# Editing an antibody Fv against a glutaredoxin domain-containing protein

The target was a glutaredoxin domain-containing protein from Actinomycetota.

Target sequence: MSEIVLYGADWCGDCRRAKAWLREHEVPFTDVDVEHDDAARDKAIEIAGGRKNIPVIVLPDGAVLVEPTTTQLAQAIKR

Starting Fv, with each chain numbered sequentially: VH: DVQLQESGPGLVKPSQSLSLTCSVTGYVDPNSGRESWIRQFPGNKLEWMGYINVDGDTYFNPSLKSRFSITRDTSKNQFFLKLNSVTTEDTATYYCTRIEYGGTLKYFWGQGTSVTVSS VL: DIQLTQTTSSLSASLGDRVTISCRASQDIYKSLNWYQQKPDGTVKLLIYYASRLQSGVPSRFTASGSGRDYSLAISNLEQEDIATYFCQQSFSEVPTFGGGTKLEIK

Co-folded model of the target and the binder:
């Protein structure tokens, strides 16, 4: 069963806000650290089409969100 | 190594629009970044106004939502502020900023430009 | 909105002293807190991000800590160049907010 994957870093406020929202709404996700893992960072950039911005969030259906607002994240999950 | 410089008029009359330019020089990573405007009122209070990201998506402080916009010209490495229907309460020093992503946070501020809204 | 309170609006200290500046958030911000130095000429520089991480090029006499709602910036061995106003800023909410600032003067 596919799960949401979030690529982010501890220092990233947007990443922390997105994770807080997912936890509050009981949405399971895998938290992937791109700060200390060059392969994970390269993968996140590839998924994001070359963009280095974080968070990069991959939904179960394969849709990709880059730097989403809370509203965009909520809408994408509820669709 | 990135440098930001604000430019634009220092005096604007009430009810008019304020337009400012942020010029970004030095090495600019084209696949990274979030550009923002921040203003500082008399009395030192700082207010974040909004951002434009690498995709051109914007998000604005709700306090400014209908009056404020950010646009960008990536070919010139410039981004712009427009604030409509200004009042004396918009008198402030305006700063542009840029965040770059690269494993760690890189955060650059412009030097600030003073704008007075007065008759 | 998340409010940040810097209860000390100004402080005065001597060269070589250690000072501590406090910032309290109205809710948990999960260490999503930055510290900025604004020099008297208006220029602004990031000192600290993620509550405690020193930005490149910032002297090691600047340190910071905190978690939850309570954060602090410490400056050791004060130098003349440290005359500035120091602001905390949270980056947890989608609308970042700033503390009121603490002006440091060196007598």

Every structure and binding effect described here was a computational prediction, not a measurement.

## 1. Heavy-chain N31A and N53R, light-chain I29Y

In the starting design, the first reference, heavy-chain N31 lay against target G50 and shared a backbone hydrogen bond with K52. Heavy-chain N53 hydrogen-bonded to target E67, and light-chain I29 had no lasting contact. With N31A, N53R and I29Y, the design was predicted to bind more weakly and was dropped.

Alanine kept the backbone bond but lost target G50, arginine reached the backbone of target V66 and E67, and heavy-chain V54 lost its contact with target N53. The lost packing may have contributed, though no edit was isolated.

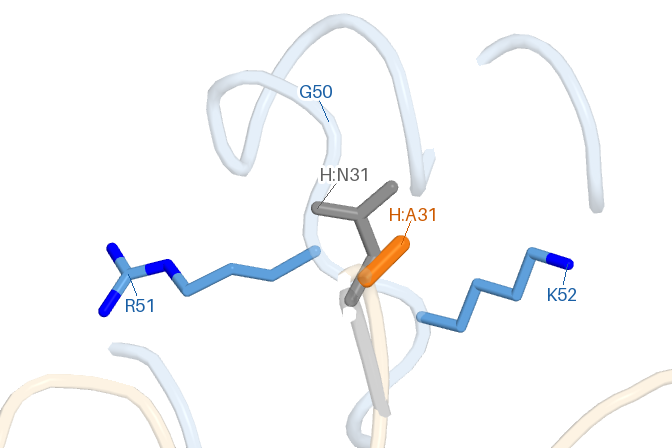
Heavy-chain N31A beside target G50, R51 and K52, with the old side chain in gray, the new one in orange and target residues in blue. The close-ups each come from a single predicted structure, whose polar contacts are dashed; the discussion ignores those that don't recur across predictions.

## 2. Heavy-chain G33L, T104S and L105W

The backbone of heavy-chain G33 hydrogen-bonded to target N53, heavy-chain T104 had no persistent partner, and heavy-chain L105 rested on target W11. Together, G33L, T104S and L105W gave a design predicted to bind far more weakly, so the reference stood.

Leucine touched target N53 without the hydrogen bond, tryptophan still met W11, and serine remained unengaged. The light chain also lost contacts with target R17 and T69, suggesting that added bulk had shifted the whole Fv.

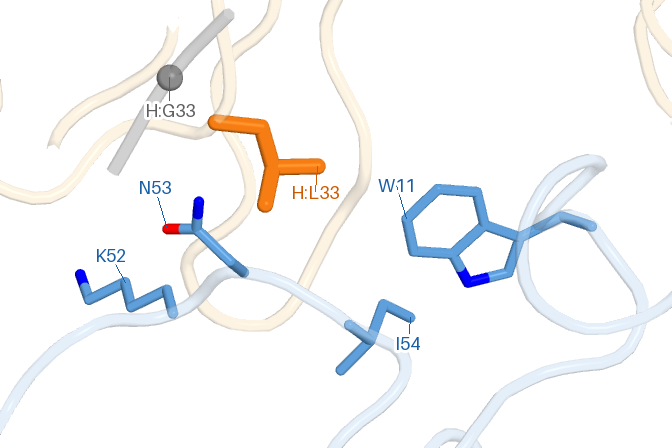
Heavy-chain G33L among target W11, K52, N53 and I54.

## 3. Heavy-chain Y101D, light-chain S91D

Heavy-chain Y101D replaced a CDR-H3 ring that contacted target W11, K52, N53 and I54 and hydrogen-bonded to E67. Light-chain S91D replaced a serine that grazed target G13, D14 and R17. Predicted binding was about the same, and neither edit was kept.

Heavy-chain D101 retained target W11 but placed a like charge near E67. Light-chain D91 gained a salt bridge to target R16 and a backbone hydrogen bond to R17. A loss at one site may have cancelled a gain at the other.

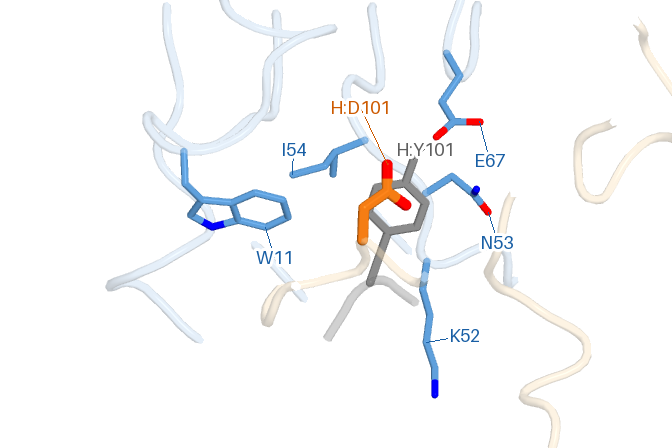
Heavy-chain Y101D with target W11, K52, N53, I54 and E67.

## 4. Light-chain S93T

Light-chain S93T added a methyl group to a CDR-L3 residue whose backbone hydrogen-bonded to target R17. The design was predicted to bind about as tightly as the reference and was not adopted.

The bond survived, as expected of a backbone contact. Target R17 gained another from light-chain S91 but lost its packing with light-chain F92 and its salt bridge with light-chain E94, apparently an even exchange.

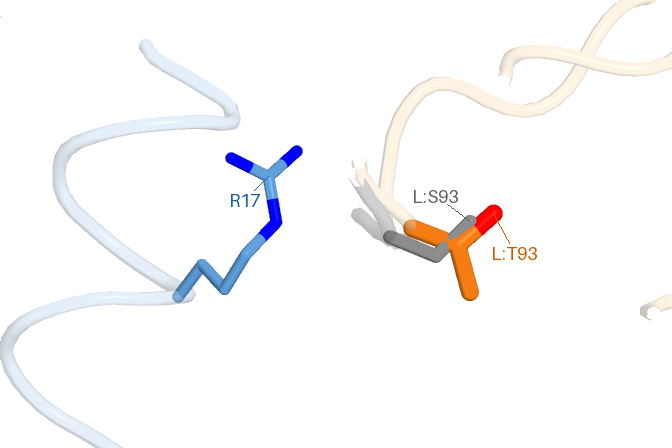
Light-chain S93T beside target R17.

## 5. Heavy-chain E100F, light-chain E94D

Heavy-chain E100F altered a residue with no stable contact. Light-chain E94D shortened one that formed a salt bridge with target R17, lay against T69 and hydrogen-bonded to T70. This design was predicted to bind more weakly and was discarded.

Phenylalanine found no partner, while aspartate kept the polar bonds but no longer reached target T69. Heavy-chain Y59 picked up that contact, but other heavy-chain contacts with target N53, I54 and E67 disappeared. Either edit could have disturbed the fit.

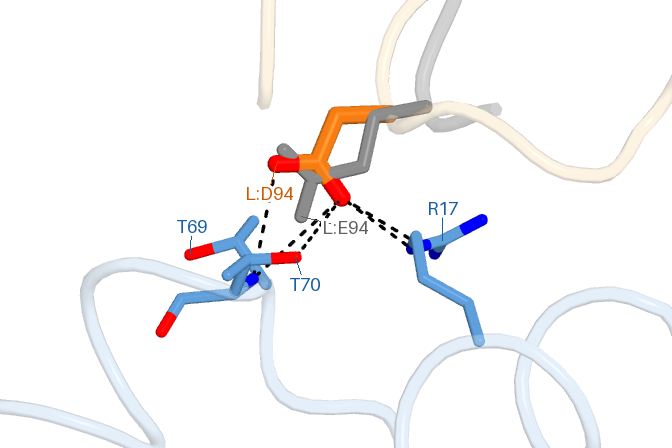
Light-chain E94D with target R17, T69 and T70.

## 6. Heavy-chain V54S and G103K, light-chain S91D

Heavy-chain V54 sat against target R51 and N53, and heavy-chain G103 only brushed target W11, E35 and R41. Light-chain S91 grazed target G13, D14 and R17. Carrying V54S, G103K and S91D, the design was predicted to bind more tightly and became the reference.

Serine hydrogen-bonded to target N53. Lysine formed a salt bridge with target D38 and a backbone hydrogen bond to W11, and aspartate paired with target R16. Light-chain F92 lost its packing against target R17. Two new pairs of opposite charges plausibly explained the gain, although the edits' shares could not be separated.

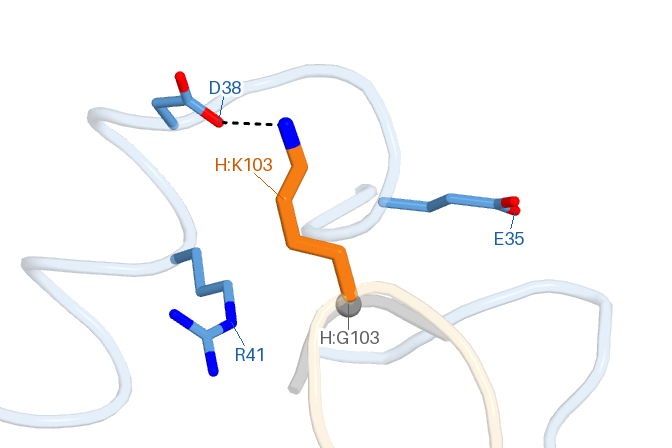
Heavy-chain G103K near target E35, D38 and R41.

## 7. Light-chain Y30F

Light-chain Y30F removed the hydroxyl from a CDR-L1 residue that now only skimmed target R16. The prediction hardly moved, and tyrosine was retained. Phenylalanine made the same marginal contact, so the hydroxyl probably contributed little.

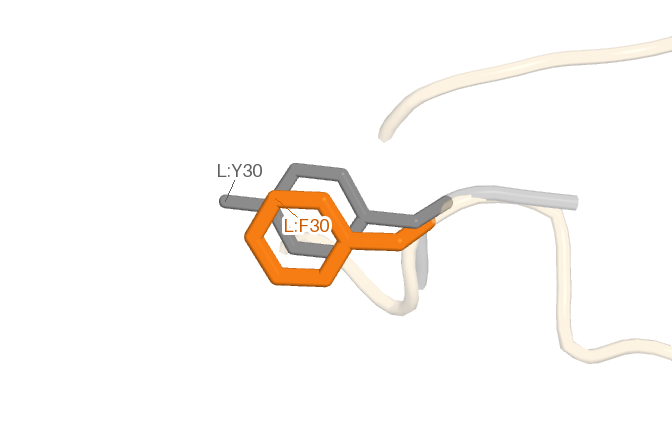
Light-chain Y30F, with no target residue close enough to be drawn.

## 8. Light-chain S93T

Light-chain S93T was tried again on the updated reference, where the serine backbone still hydrogen-bonded to target R17. This time the design was predicted to bind more tightly, and the edit was carried forward.

Threonine kept the bond. Heavy-chain R34 settled against target E67 but also approached the like charge of R17. Heavy-chain D55 lost packing with target R51, and light-chain F92 lost contacts with target R17 and A20. These changes did not clearly explain the gain, but the contrast with design 4 suggested that the edit's effect depended on its surroundings.

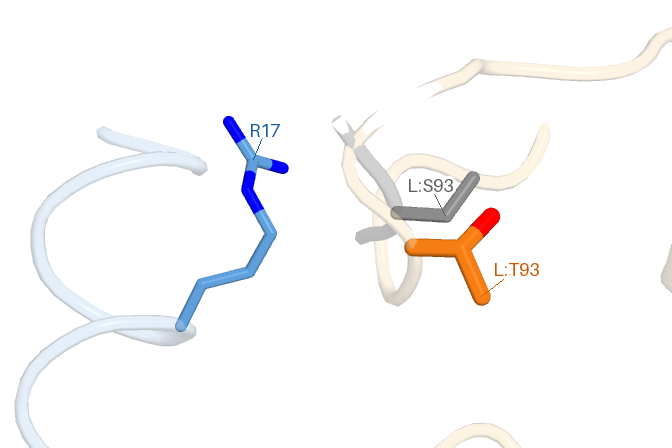
Light-chain S93T and target R17.

## 9. Heavy-chain T104S

Heavy-chain T104S trimmed a CDR-H3 residue with no lasting target contact. Binding was predicted to be essentially unchanged, and the reference stood.

Serine brushed target W11, while heavy-chain G33 lost its bond to target N53. Although the background differed, this suggested that neither T104S nor that lost bond alone explained design 2.

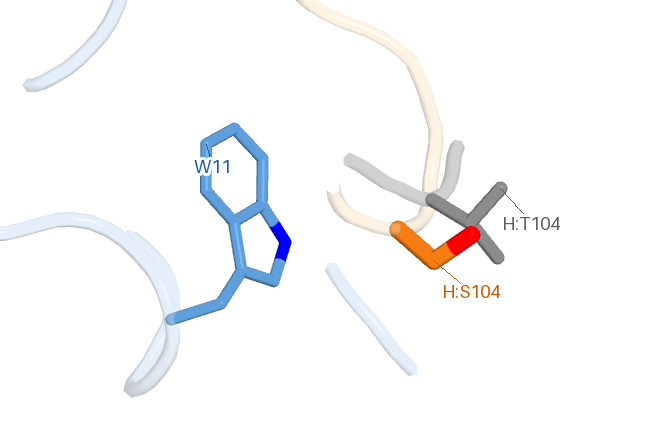
Heavy-chain T104S beside target W11.

## 10. Heavy-chain D55G, light-chain F92Y

Heavy-chain D55G removed a CDR-H2 side chain that formed a salt bridge with target R51. Light-chain F92Y added a hydroxyl to a ring in faint contact with target R17. The resulting Fv was predicted to bind more tightly, and both edits entered the reference.

Neither new residue made more than a glancing contact. However, heavy-chain N53 and S54 both gained hydrogen bonds to target R51, and heavy-chain Y59 met target T69. Glycine may have given the loop the room or flexibility to engage the arginine differently, though a contribution from F92Y could not be excluded.

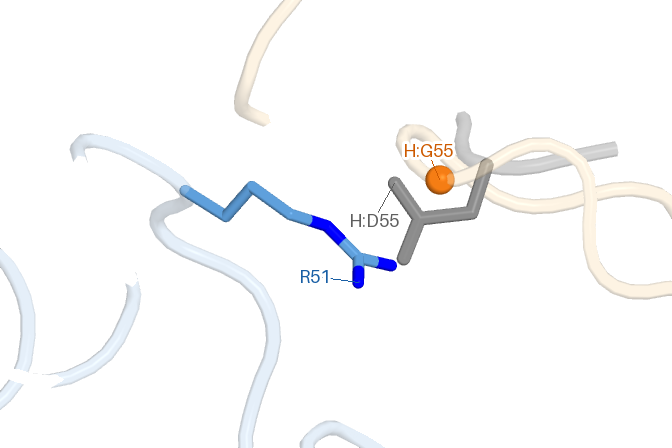
Heavy-chain D55G beside target R51.

## 11. Heavy-chain S32A

Heavy-chain S32A took the hydroxyl from a CDR-H1 residue lying against target K52. With predicted binding about level, the edit was not kept. Alanine made the same contact, which seemed to need only a small side chain.

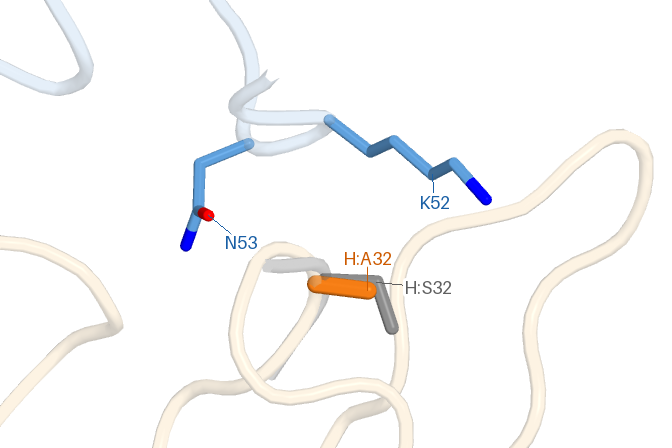
Heavy-chain S32A with target K52 and N53.

## 12. Heavy-chain R34D, light-chain D91E

Heavy-chain R34D reversed a charge that paired with target D14 and E67 while lying near R17. Light-chain D91E lengthened the residue bonded to target R16 and R17. The design was predicted to bind more weakly and was set aside.

Glutamate preserved both light-chain interactions. Heavy-chain D34 gained a hydrogen bond to target N53 but now faced two acidic residues, making the exchange of salt bridges for repulsion the likelier cause.

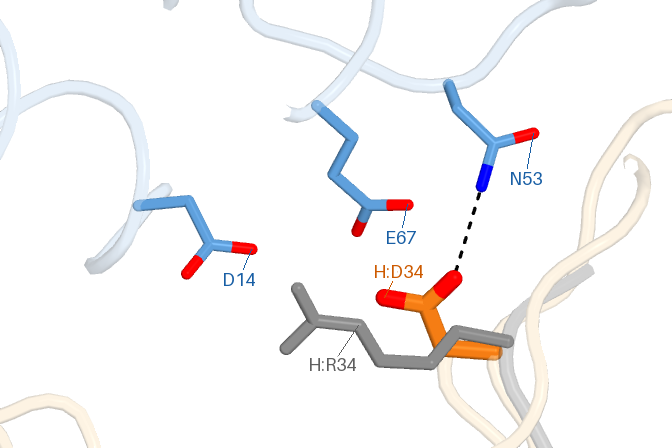
Heavy-chain R34D with target D14, N53 and E67.

## 13. Heavy-chain D29W, N31Q and N53Y

Heavy-chain D29 formed a salt bridge with target K52, heavy-chain N31 held target G50 and the K52 backbone, and heavy-chain N53 hydrogen-bonded to target R51 and E67. After D29W, N31Q and N53Y, the Fv was predicted to bind far more weakly, and none was retained.

Tryptophan had no stable partner, glutamine only grazed target R51 and N53, and tyrosine lay against target E67 without either hydrogen bond. The larger residues probably dismantled a closely fitted polar network, for which new bonds elsewhere did not compensate.

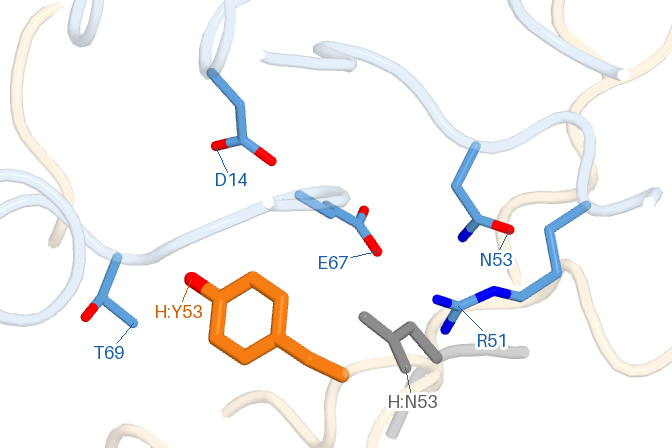
Heavy-chain N53Y among target D14, R51, N53, E67 and T69.

## 14. Heavy-chain G55T

Heavy-chain G55T put a branched side chain where glycine had scarcely touched target R51. This design was predicted to bind more weakly, so glycine stayed.

Threonine packed against target R51, but heavy-chain N53 and S54 lost their hydrogen bonds to it. Those bonds had also been absent with aspartate, suggesting that either side chain obstructed a more favorable arrangement of its neighbors.

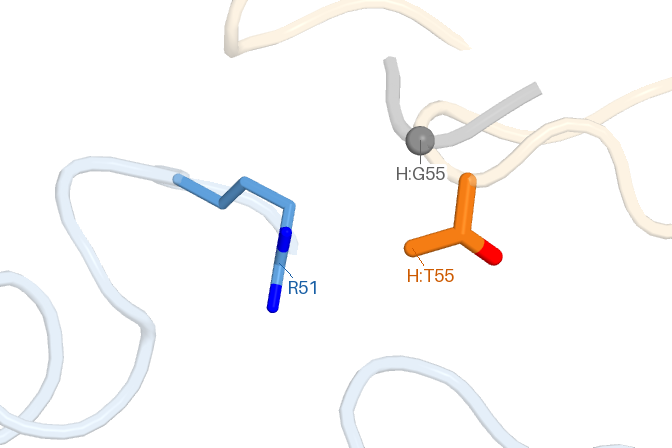
Heavy-chain G55T beside target R51.

## 15. Heavy-chain Y59V, Y101F and L105N

Heavy-chain Y59 touched target T69, heavy-chain L105 touched target W11, and heavy-chain Y101 spanned target W11, K52, N53, I54 and E67. The design with Y59V, Y101F and L105N was predicted to bind much like the reference, which remained in place.

Valine and asparagine kept their predecessors' contacts. Phenylalanine lost target W11, I54 and the hydrogen bond to E67, and heavy-chain N31 and G33 lost their contacts too. New hydrogen bonds to target Q72 and the backbone of K52 and E67 may have compensated.

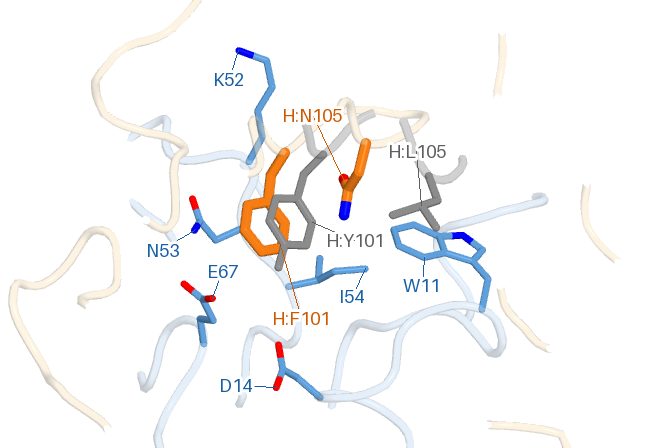
Heavy-chain Y101F and L105N with target W11, D14, K52, N53, I54 and E67.

## 16. Heavy-chain D29Y and L105F, light-chain D91S

Heavy-chain D29Y and light-chain D91S replaced the salt-bridge partners of target K52 and R16, respectively, while heavy-chain L105F enlarged a residue resting on target W11. Predicted to bind far more weakly, the design was dropped.

Tyrosine lay against target K52, phenylalanine still met W11, and serine hydrogen-bonded to R16 while keeping the backbone bond to R17. Neutral contacts seemed poor substitutes for the two charge pairs, although bulk at heavy-chain 105 may also have mattered.

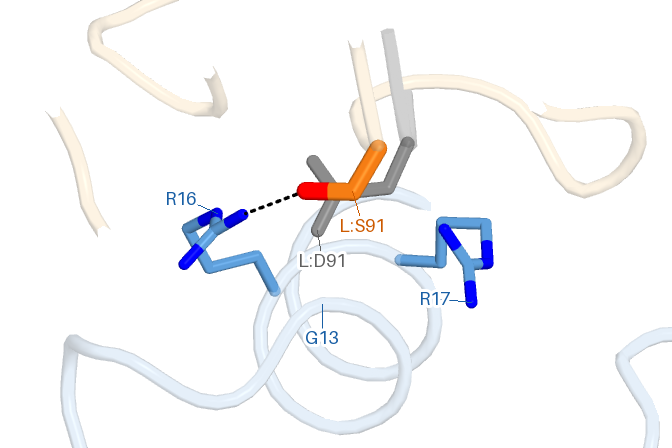
Light-chain D91S with target G13, R16 and R17.

## 17. Light-chain Y50F

Light-chain Y50F altered a CDR-L2 ring lying against target D10 and R16. No appreciable change in binding was predicted, and tyrosine stayed. Phenylalanine preserved both contacts, implying that the hydroxyl was dispensable.

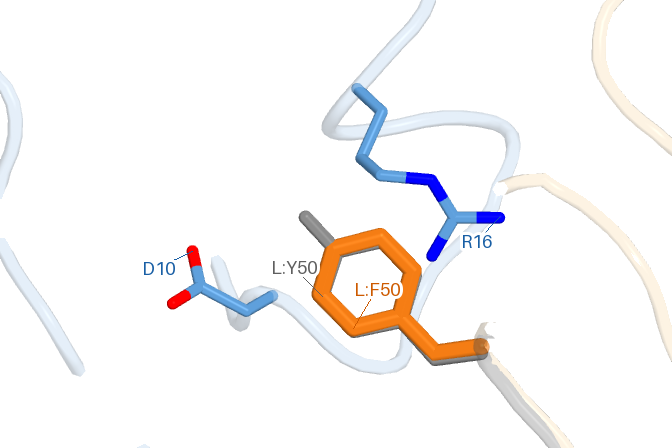
Light-chain Y50F beside target D10 and R16.

## 18. Heavy-chain D29W, light-chain E94H

Heavy-chain D29W replaced the acid paired with target K52. Light-chain E94H replaced one that lay against target R17 and T69 and hydrogen-bonded to the T70 backbone. The design was predicted to bind more weakly and was not adopted.

Tryptophan again found no lasting contact, and histidine kept only target T69. Heavy-chain N31 and Y59 also lost packing. Each edit removed a polar anchor, so either could have been responsible.

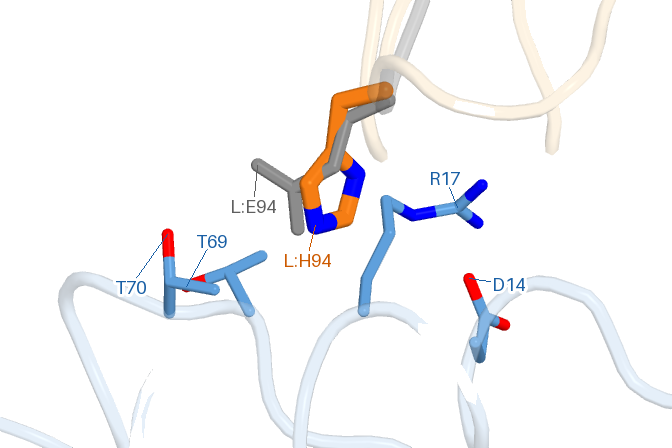
Light-chain E94H with target D14, R17, T69 and T70.

## The best design and what the predictions favored

Design 10 was the best overall and was predicted to bind far more tightly than the start. It carried heavy-chain V54S, D55G and G103K with light-chain S91D, F92Y and S93T.

Final sequence: VH: DVQLQESGPGLVKPSQSLSLTCSVTGYVDPNSGRESWIRQFPGNKLEWMGYINSGGDTYFNPSLKSRFSITRDTSKNQFFLKLNSVTTEDTATYYCTRIEYGKTLKYFWGQGTSVTVSS VL: DIQLTQTTSSLSASLGDRVTISCRASQDIYKSLNWYQQKPDGTVKLLIYYASRLQSGVPSRFTASGSGRDYSLAISNLEQEDIATYFCQQDYTEVPTFGGGTKLEIK

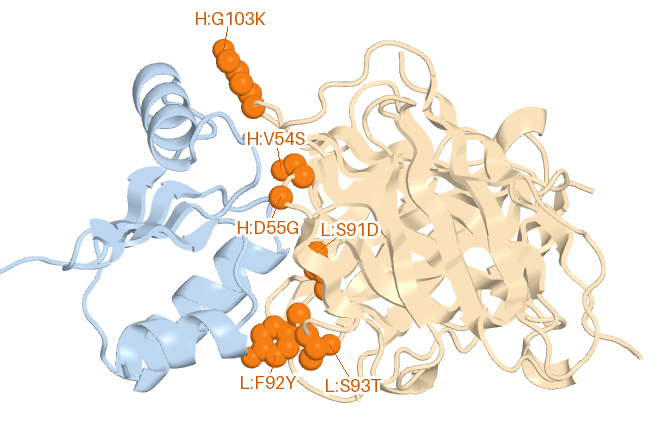
The final complex, with the target in pale blue, the binder in pale orange and side chains differing from the start as orange spheres.

The predictions favored charges matched to each patch of the target. Acidic heavy-chain D29 and light-chain D91 faced target K52 and R16. Among basic residues, heavy-chain R34 paired with target D14 and E67, heavy-chain K103 with target D38, and the unedited light-chain R53 with target E35. Glutamate at light-chain 94 reached target R17, T69 and T70. The evidence for these preferences came from combined edits, so each remained an inference.

Around target G50 to N53, the predictions favored compact heavy-chain residues: N31 and G33 for backbone bonds, N53 and S54 as polar partners, and G55 to leave them room. Heavy-chain Y101 made the broadest contact, yet could be replaced alongside other edits without a net loss. Hydroxyls appeared optional at heavy-chain 32 and light-chain 30 and 50.

The designs predicted to bind more weakly suggested what to avoid: an acid at heavy-chain 34, aromatics in place of heavy-chain D29, loss of the acid at light-chain 91, aspartate or histidine at light-chain 94, and added bulk at heavy-chain 33, 53, 55 or 105.